Student: What is the starting design, and how does it sit on its target?

Tutor: It is a 64-residue helical minibinder against a bacterial HEPN domain-containing protein.

The target: MQKIQISERSISRGKVSWEQSQEDLVQAKTKLKTEPQISCLLSVQASINAISSILEANGHFQLPAFSCVEMLDQALQYHTELEEIRSQCYVLDSSLERDVMGNAQQKILSFTTPYARTCHQAGQTVLKSVKNYWKIGPDLSAKT

The starting binder: MDIEYILEVRRILREEGVPAAMEYAFEYFKKNSQEYKDGLLTEEEIEEVKRQIRERINRLLKQQ

Predicted structure:
């Protein structure tokens, strides 16, 4: 109902989330070989933080996310080009379903390095699209 | 956002239902919102947070 107001404070909150997403993705890469399950989940975390950065920059509260696709659907109103990453969001969300399945042995078999690399590549695509938002945001880039 | 909270909210929603998931999500908001901790939010804004949490849960349920 109420329009959310954009402010310097909301933009600053978004930038923090955007910076955190980049750090998360770096950590996901370092863990690909040794901890592929953790690497997958960090790729999801990076992607959620990246998409959240757009919502927060536009005045949304910092609420827990429940899926990449849910976050994408909300963020489209601020950056319609995000539709290009929908398939990557589905890939990342599928790893959340794998985490709740079975015992520890099934998780080891489900979370391989090739699978984690697929999640990491999906995360890279998500962050590239969000990076374009931050480059294009004229109010955010008023330093010219 | 911490992935552990995302996994826990999804677990609570699956195992305990919508009211429990909303309560957990609102507790997460209170711990992580500087505006809330600083007392800068009105009661109406707090109710809007609760409404947004409910909407996100509803969107998640429709996707599944």
């Amino acid at each position: 109902m109420q329009k959310i107001q954009i402010s310097e404070r909301s933009i600053s909150r978004g930038k923090v989330s955007w910076e955190q997403s980049q750090e998360d993705l770096v950590q996901a890469k370092t863990k690909l070989k040794t901890e592929p399950q953790i690497s997958c989940l960090l790729s999801v975390q990076a992607s959620i933080n990246a998409i959240s950065s757009i919502l927060e920059a536009n005045g949304h509260f910092q609420l827990p996310a429940f899926s990449c696709v849910e976050m994408l659907d909300q963020a489209l109103q601020y950056h319609t080009e995000l539709e290009e990453i929908r398939s990557q969001c589905y890939v990342l969300d599928s790893s959340l379903e794998r985490d709740v399945m079975g015992n520890a042995q099934q998780k080891i078999l489900s979370f391989t390095t090739p699978y984690a690399r697929t999640c990491h590549q999906a995360g890279q695509t998500v962050l590239k699209s969000v990076k374009n938002y931050w480059k294009i945001g004229p109010d955010l880039s008023a330093k010219t | 956002m911490d992935i552990e909270y995302i996994l826990e909210v999804r677990r609570i929603l699956r195992e305990e239902g919508v009211p429990a998931a909303m309560e957990y999500a609102f507790e997460y908001f209170k711990k992580n919102s500087q505006e809330y901790k600083d007392g800068l939010l009105t009661e109406e804004e707090i109710e809007e947070v609760k409404r947004q949490i409910r909407e996100r849960i509803n969107r998640l349920l429709k996707q599944q």

Helix 1 lies along the target's Leu41, Ile48 and Leu96, while helices 2 and 4 cover a target loop bearing Leu63, Pro64 and Phe66. Binder Arg10 and Arg56 pair with target Glu97 and Glu70, respectively. Every structure and binding effect here is computed, not measured. Each variant is compared with the reference, the best design so far.

Student: What happens with I3R, I6R, L7V and R59K?

Tutor: The prediction is about level. In helix 1, Arg3 trades Ile3's nonpolar contacts for a salt bridge to target Asp99, but sits near the like-charged Lys107. Arg6 still touches target Phe66, while Val7 loses Asp99. The pose shifts, and gains may offset losses.

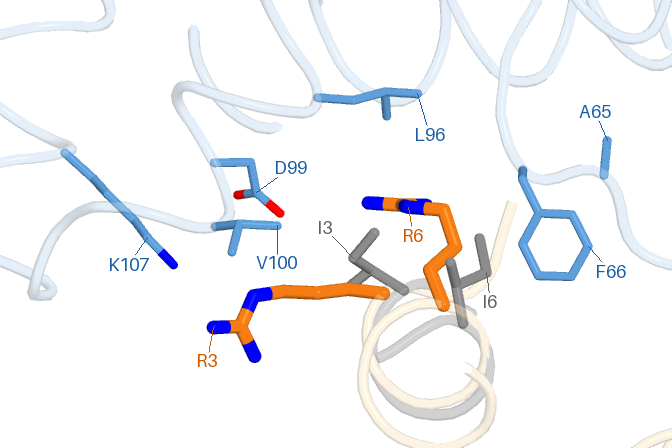
I3R and I6R near target Phe66, Asp99 and Lys107, with the old binder laid onto the new pose, old side chains gray, new ones orange and target residues blue. Each close-up shows one of several predicted models, with close polar atoms joined by dashes; the text goes by what most predictions agree on, which may be fewer bonds.

Student: And I3V with Q34E?

Tutor: They are predicted to be harmless. The smaller Val3 loses target Val44 but keeps Leu41 and the backbone hydrogen bond to Gln45. Glu34, in helix 3, reaches target Arg13 without forming a salt bridge.

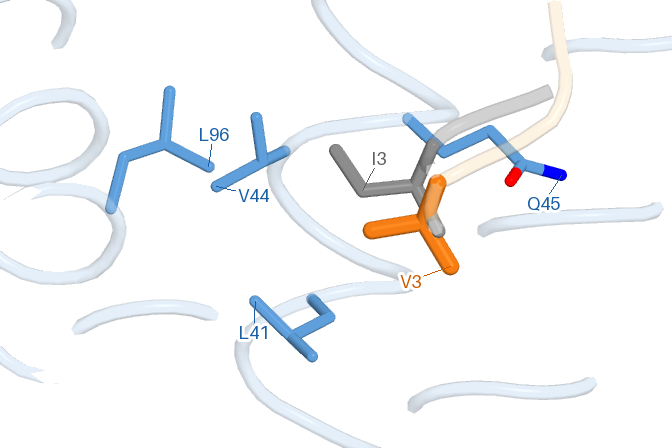
I3V beside target Leu41, Val44 and Gln45.

Student: How about L7F, E48N, V49T and Q52Y?

Tutor: The predicted effect is neutral. Phe7 spreads onto target Leu41 and Leu96. In helix 4, Tyr52 adds hydrogen bonds to target Gln74 and the Pro64 backbone, while the more polar Thr49 loses target Phe61. The added contacts bring no net benefit.

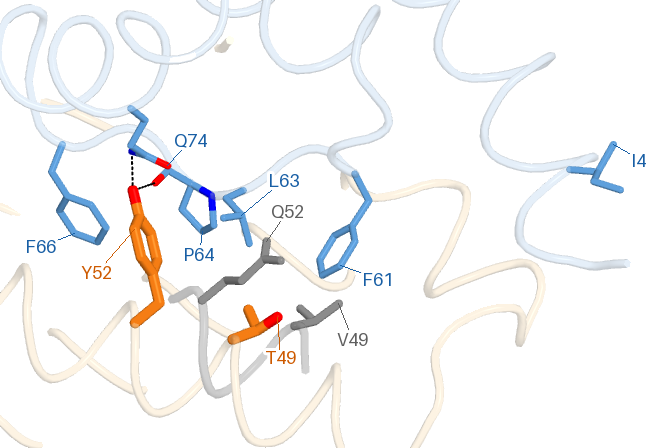
Q52Y and V49T with target Phe61, Leu63, Pro64 and Gln74.

Student: What do M1V, D2E, Y28M and R59E do?

Tutor: This variant comes out behind in the prediction. At the binder's N-terminus, the shorter Val1 loses target Pro64 and Ala65, and in helix 2, Met28 drops the contact that Tyr28 makes with Pro64. Uncovering that proline may be the cost, though no replacement is isolated.

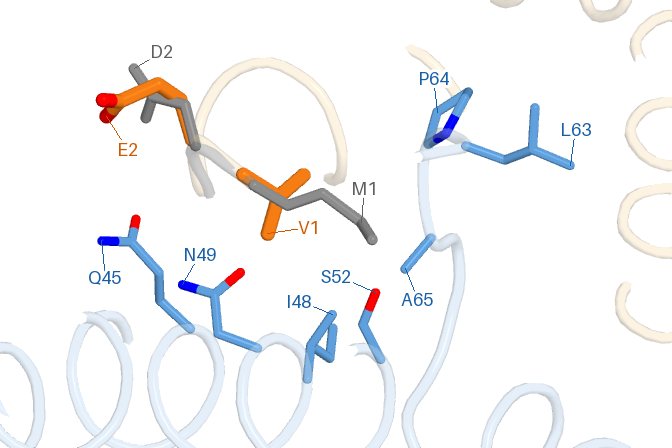
M1V and D2E near target Ile48, Pro64 and Ala65.

Student: What about E35D and R56V?

Tutor: The pair is predicted to be harmful. Asp35 keeps the salt bridge to target Arg13. Val56, short and uncharged, cannot reproduce Arg56's salt bridge to target Glu70 or its hydrogen bonds to Gln74 and the loop backbone, and the pose shifts. That makes R56V the likelier cause.

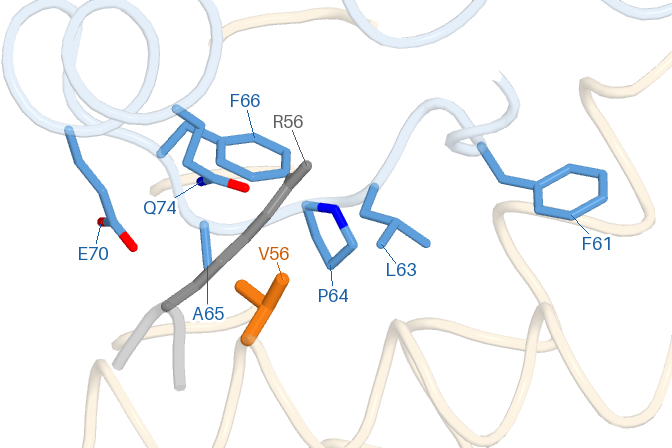
R56V facing target Pro64, Phe66, Glu70 and Gln74.

Student: Do I6L and L41K make a difference?

Tutor: Hardly any, in the prediction. Leu6 stays on target Phe66 and exchanges Ile48 for Leu96, one greasy neighbor for another. Binder position 41, in a loop, goes from grazing target Phe61 to no lasting contact. The original design remains the reference.

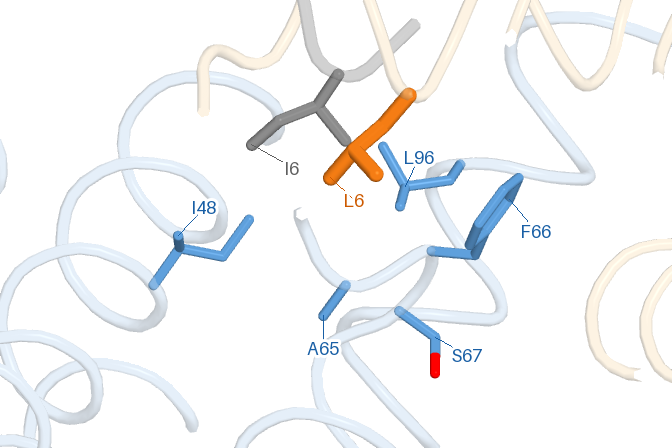
I6L among target Ile48, Phe66 and Leu96.

Student: How do V9A and D38E fare?

Tutor: They come out ahead in the prediction, and this variant becomes the reference. Ala9 in helix 1 touches target Phe66, as Val9 does, and neither acid at position 38 in helix 3 has a steady partner. The contacts do not explain the gain, although alanine generally suits a helix better than valine.

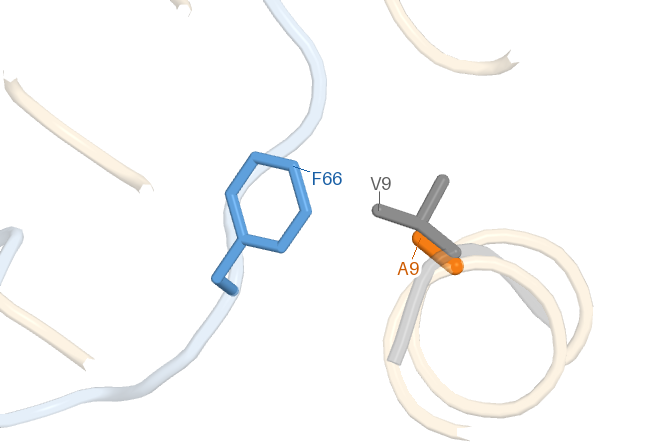
V9A next to target Phe66.

Student: And L7N with Y28F?

Tutor: The predicted effect is negative. Phe28 extends from target Pro64 to Gln62 and Leu63, but Asn7 only brushes Leu96, Asp99 and Val100, whereas Leu7 rests against Asp99. A short polar side chain may suit this largely nonpolar patch poorly, though the two replacements are not separated.

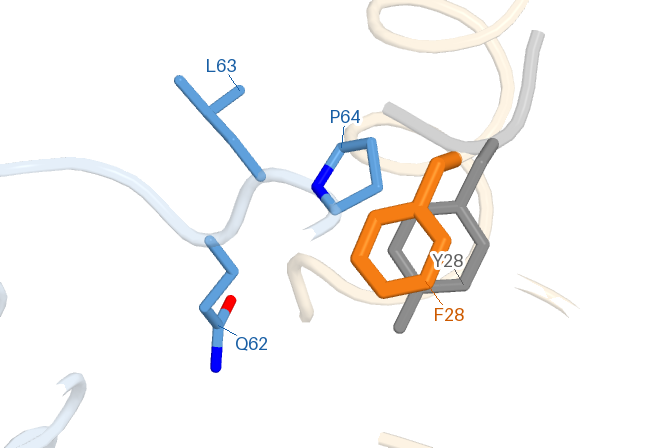
Y28F alongside target Gln62, Leu63 and Pro64.

Student: What comes of I3V, Y5V, I57L and K62A?

Tutor: They are predicted to be helpful, and all four enter the reference. Val3 keeps its backbone bond to target Gln45, Leu57 takes over Ile57's contact with Phe66, and Val5 and Ala62 contribute little directly. Binder Tyr24 and Tyr28 gain contacts on the target loop, so better seating of helix 2 is one possible reason.

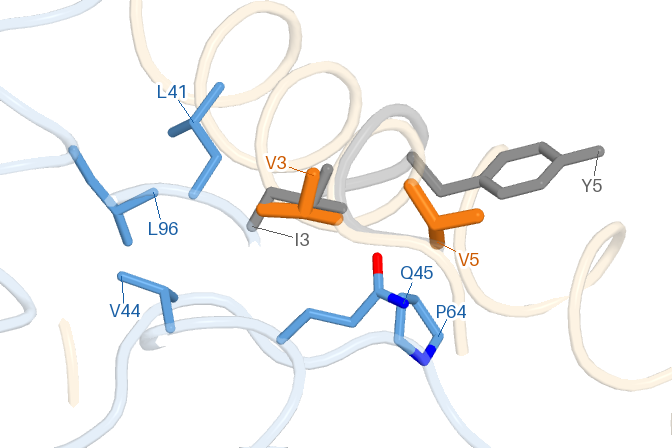
I3V and Y5V near target Leu41, Gln45 and Pro64.

Student: What about R14K and Q52M?

Tutor: The prediction barely moves. Lys14 keeps the positive charge in helix 1 and shifts from target Val100 to Met101. Met52 gives up the contact that Gln52 now makes with target Gln2, suggesting that this contact matters little.

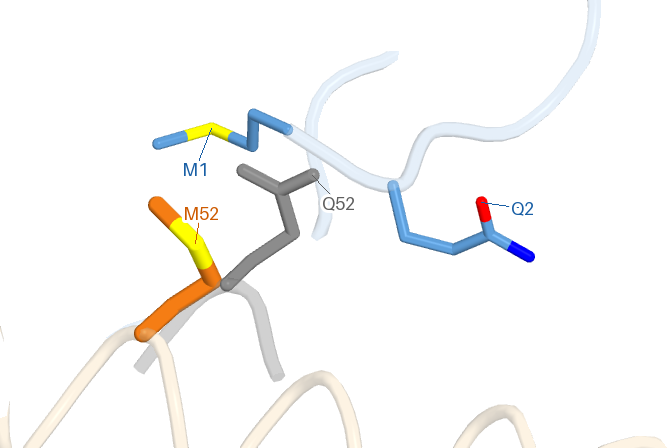
Q52M near target Met1 and Gln2.

Student: How does D2L with R10Q turn out?

Tutor: It falls behind in the prediction. Gln10 keeps the hydrogen bond to the backbone of target Phe66 but loses Leu96 and, being uncharged, the Glu97 salt bridge. Leu2 gains target Gln45 and Ile48, while binder Met1 leaves Ile48, Asn49 and Pro64. Either change could be responsible.

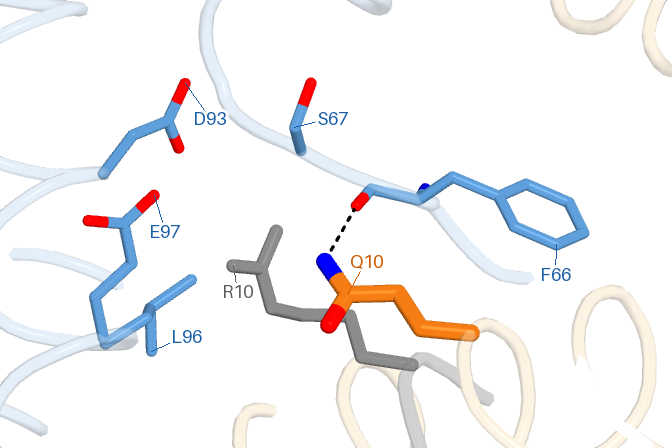
R10Q with target Phe66, Leu96 and Glu97.

Student: And Q34E together with R59K?

Tutor: The predicted effect is positive, so both join the reference. Where Gln34 merely rests against target Arg9, Glu34 forms salt bridges with Arg9 and Arg13. Position 59 in helix 4 has no stable contact either way. Charge pairing is the likely explanation, but it seems to depend on context, since both replacements appear in earlier neutral variants.

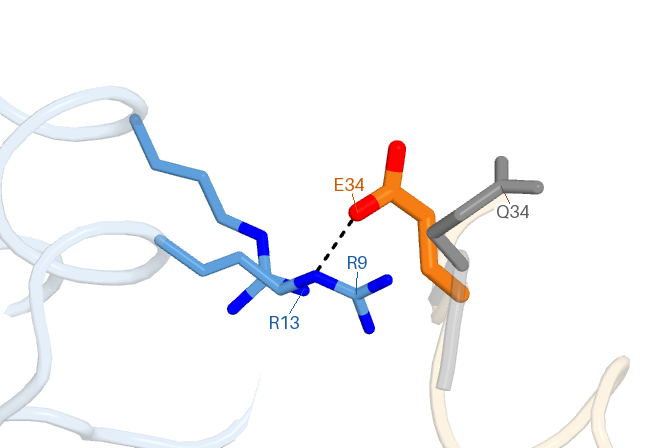
Q34E facing target Arg9 and Arg13.

Student: What do D2H, L7M, F29T and L60Y give?

Tutor: A variant that comes out far behind in the prediction. Met7 loses Leu7's contacts with target Leu41 and Leu96, and the small Thr29 in helix 2 loses Phe61. Tyr60 adds target Ser67 and Glu70, while His2 stays marginal. Thinner nonpolar packing at two sites plausibly accounts for the drop.

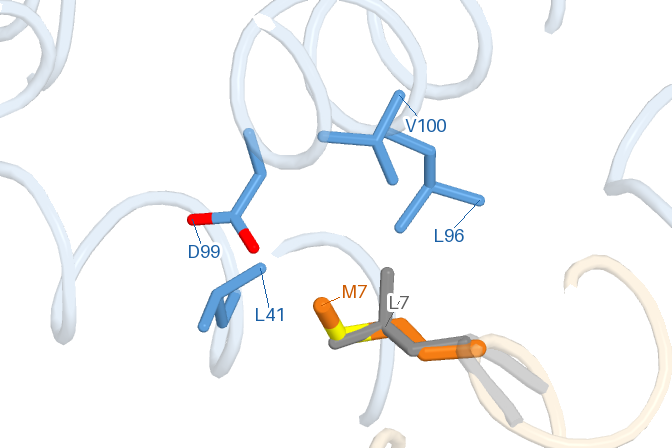
L7M near target Leu41, Leu96 and Asp99.

Student: How about R10V and L57I?

Tutor: They are predicted to be very harmful. Val10 touches target Phe66 and Val100, but its side chain can form neither the hydrogen bond to the Phe66 backbone nor the Glu97 salt bridge. Ile57 restores the starting residue and stays on Phe66, so suspicion falls mainly on losing Arg10.

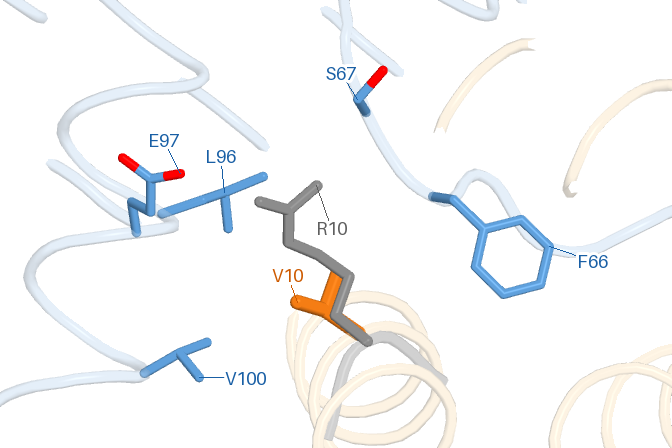
R10V among target Phe66, Glu97 and Val100.

Student: What happens with E45A and R56W?

Tutor: The predicted effect is strongly negative. In helix 4, Ala45 gives up only a glancing contact with target Phe61. Trp56 lies broadly across the target loop and hydrogen-bonds to Glu70, yet loses the salt bridge and the bond to the Pro64 backbone. Like valine, it seems a poor substitute for arginine's charge and hydrogen bonding.

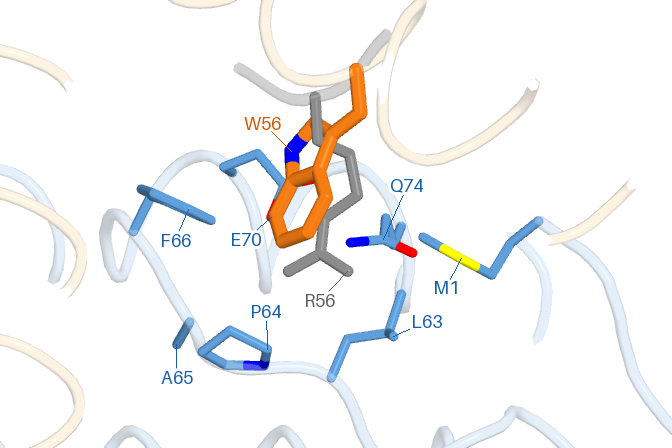
R56W against target Pro64, Phe66 and Glu70.

Student: And D2I, R10H, E38D and L57M?

Tutor: This variant lands well behind in the prediction. His10 hydrogen-bonds to target Glu97 and the Phe66 backbone, but histidine is mostly uncharged, and the salt bridge disappears. The shorter Asp38 loses the bridge that Glu38 now makes with target Arg9, and Glu34 loses its own to that arginine. Ile2 and Met57 change little, so the missing charge pairs are the likely cost.

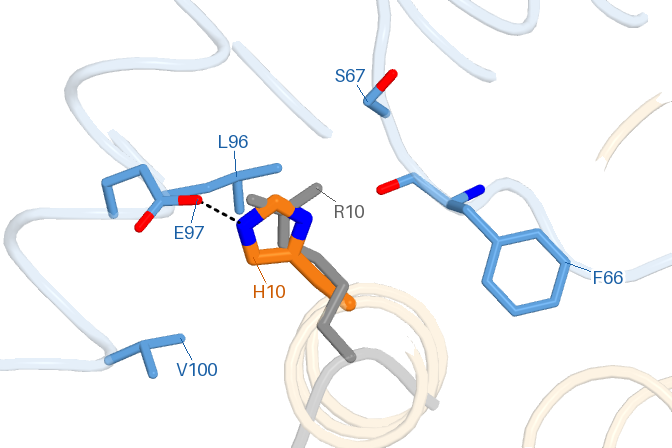
R10H beside target Phe66, Leu96 and Glu97.

Student: Which design is best overall?

Tutor: The reference carrying I3V, Y5V, V9A, Q34E, D38E, I57L, R59K and K62A. It comes out far ahead of the start in the prediction, with a confidently modelled interface.

Its sequence: MDVEVILEARRILREEGVPAAMEYAFEYFKKNSEEYKEGLLTEEEIEEVKRQIRERLNKLLAQQ

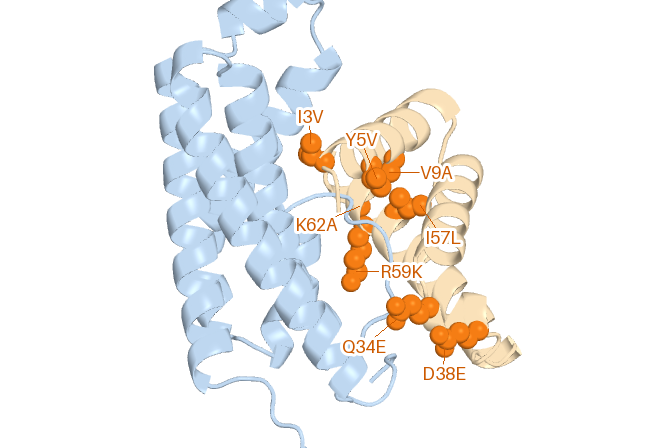
The whole final complex, with the target pale blue, the binder pale orange and side chains that differ from the start as orange spheres.

Student: So what does this target want from a binder?

Tutor: The predictions favor nonpolar cover for the target loop from Phe61 to Phe66. Binder Ile6, Ala9, Leu57 and Leu60 surround Phe66, while the rings of Tyr28 and Phe29 cover Pro64, Leu63 and Phe61. Binder Met1 also reaches Pro64, and Val3 and Leu7 fill the patch around target Leu41.

They also favor arginines at binder positions 10 and 56, each pairing with a target glutamate and hydrogen-bonding to the loop backbone, and glutamates at 34, 35 and 38 facing target Arg9 and Arg13.

Every variant that replaces either of those binder arginines falls behind in the prediction, though always alongside other replacements. Avoid removing them, and be wary of asparagine or methionine at 7, threonine at 29, or uncovering target Pro64. Extra contacts alone do not reliably improve predicted binding.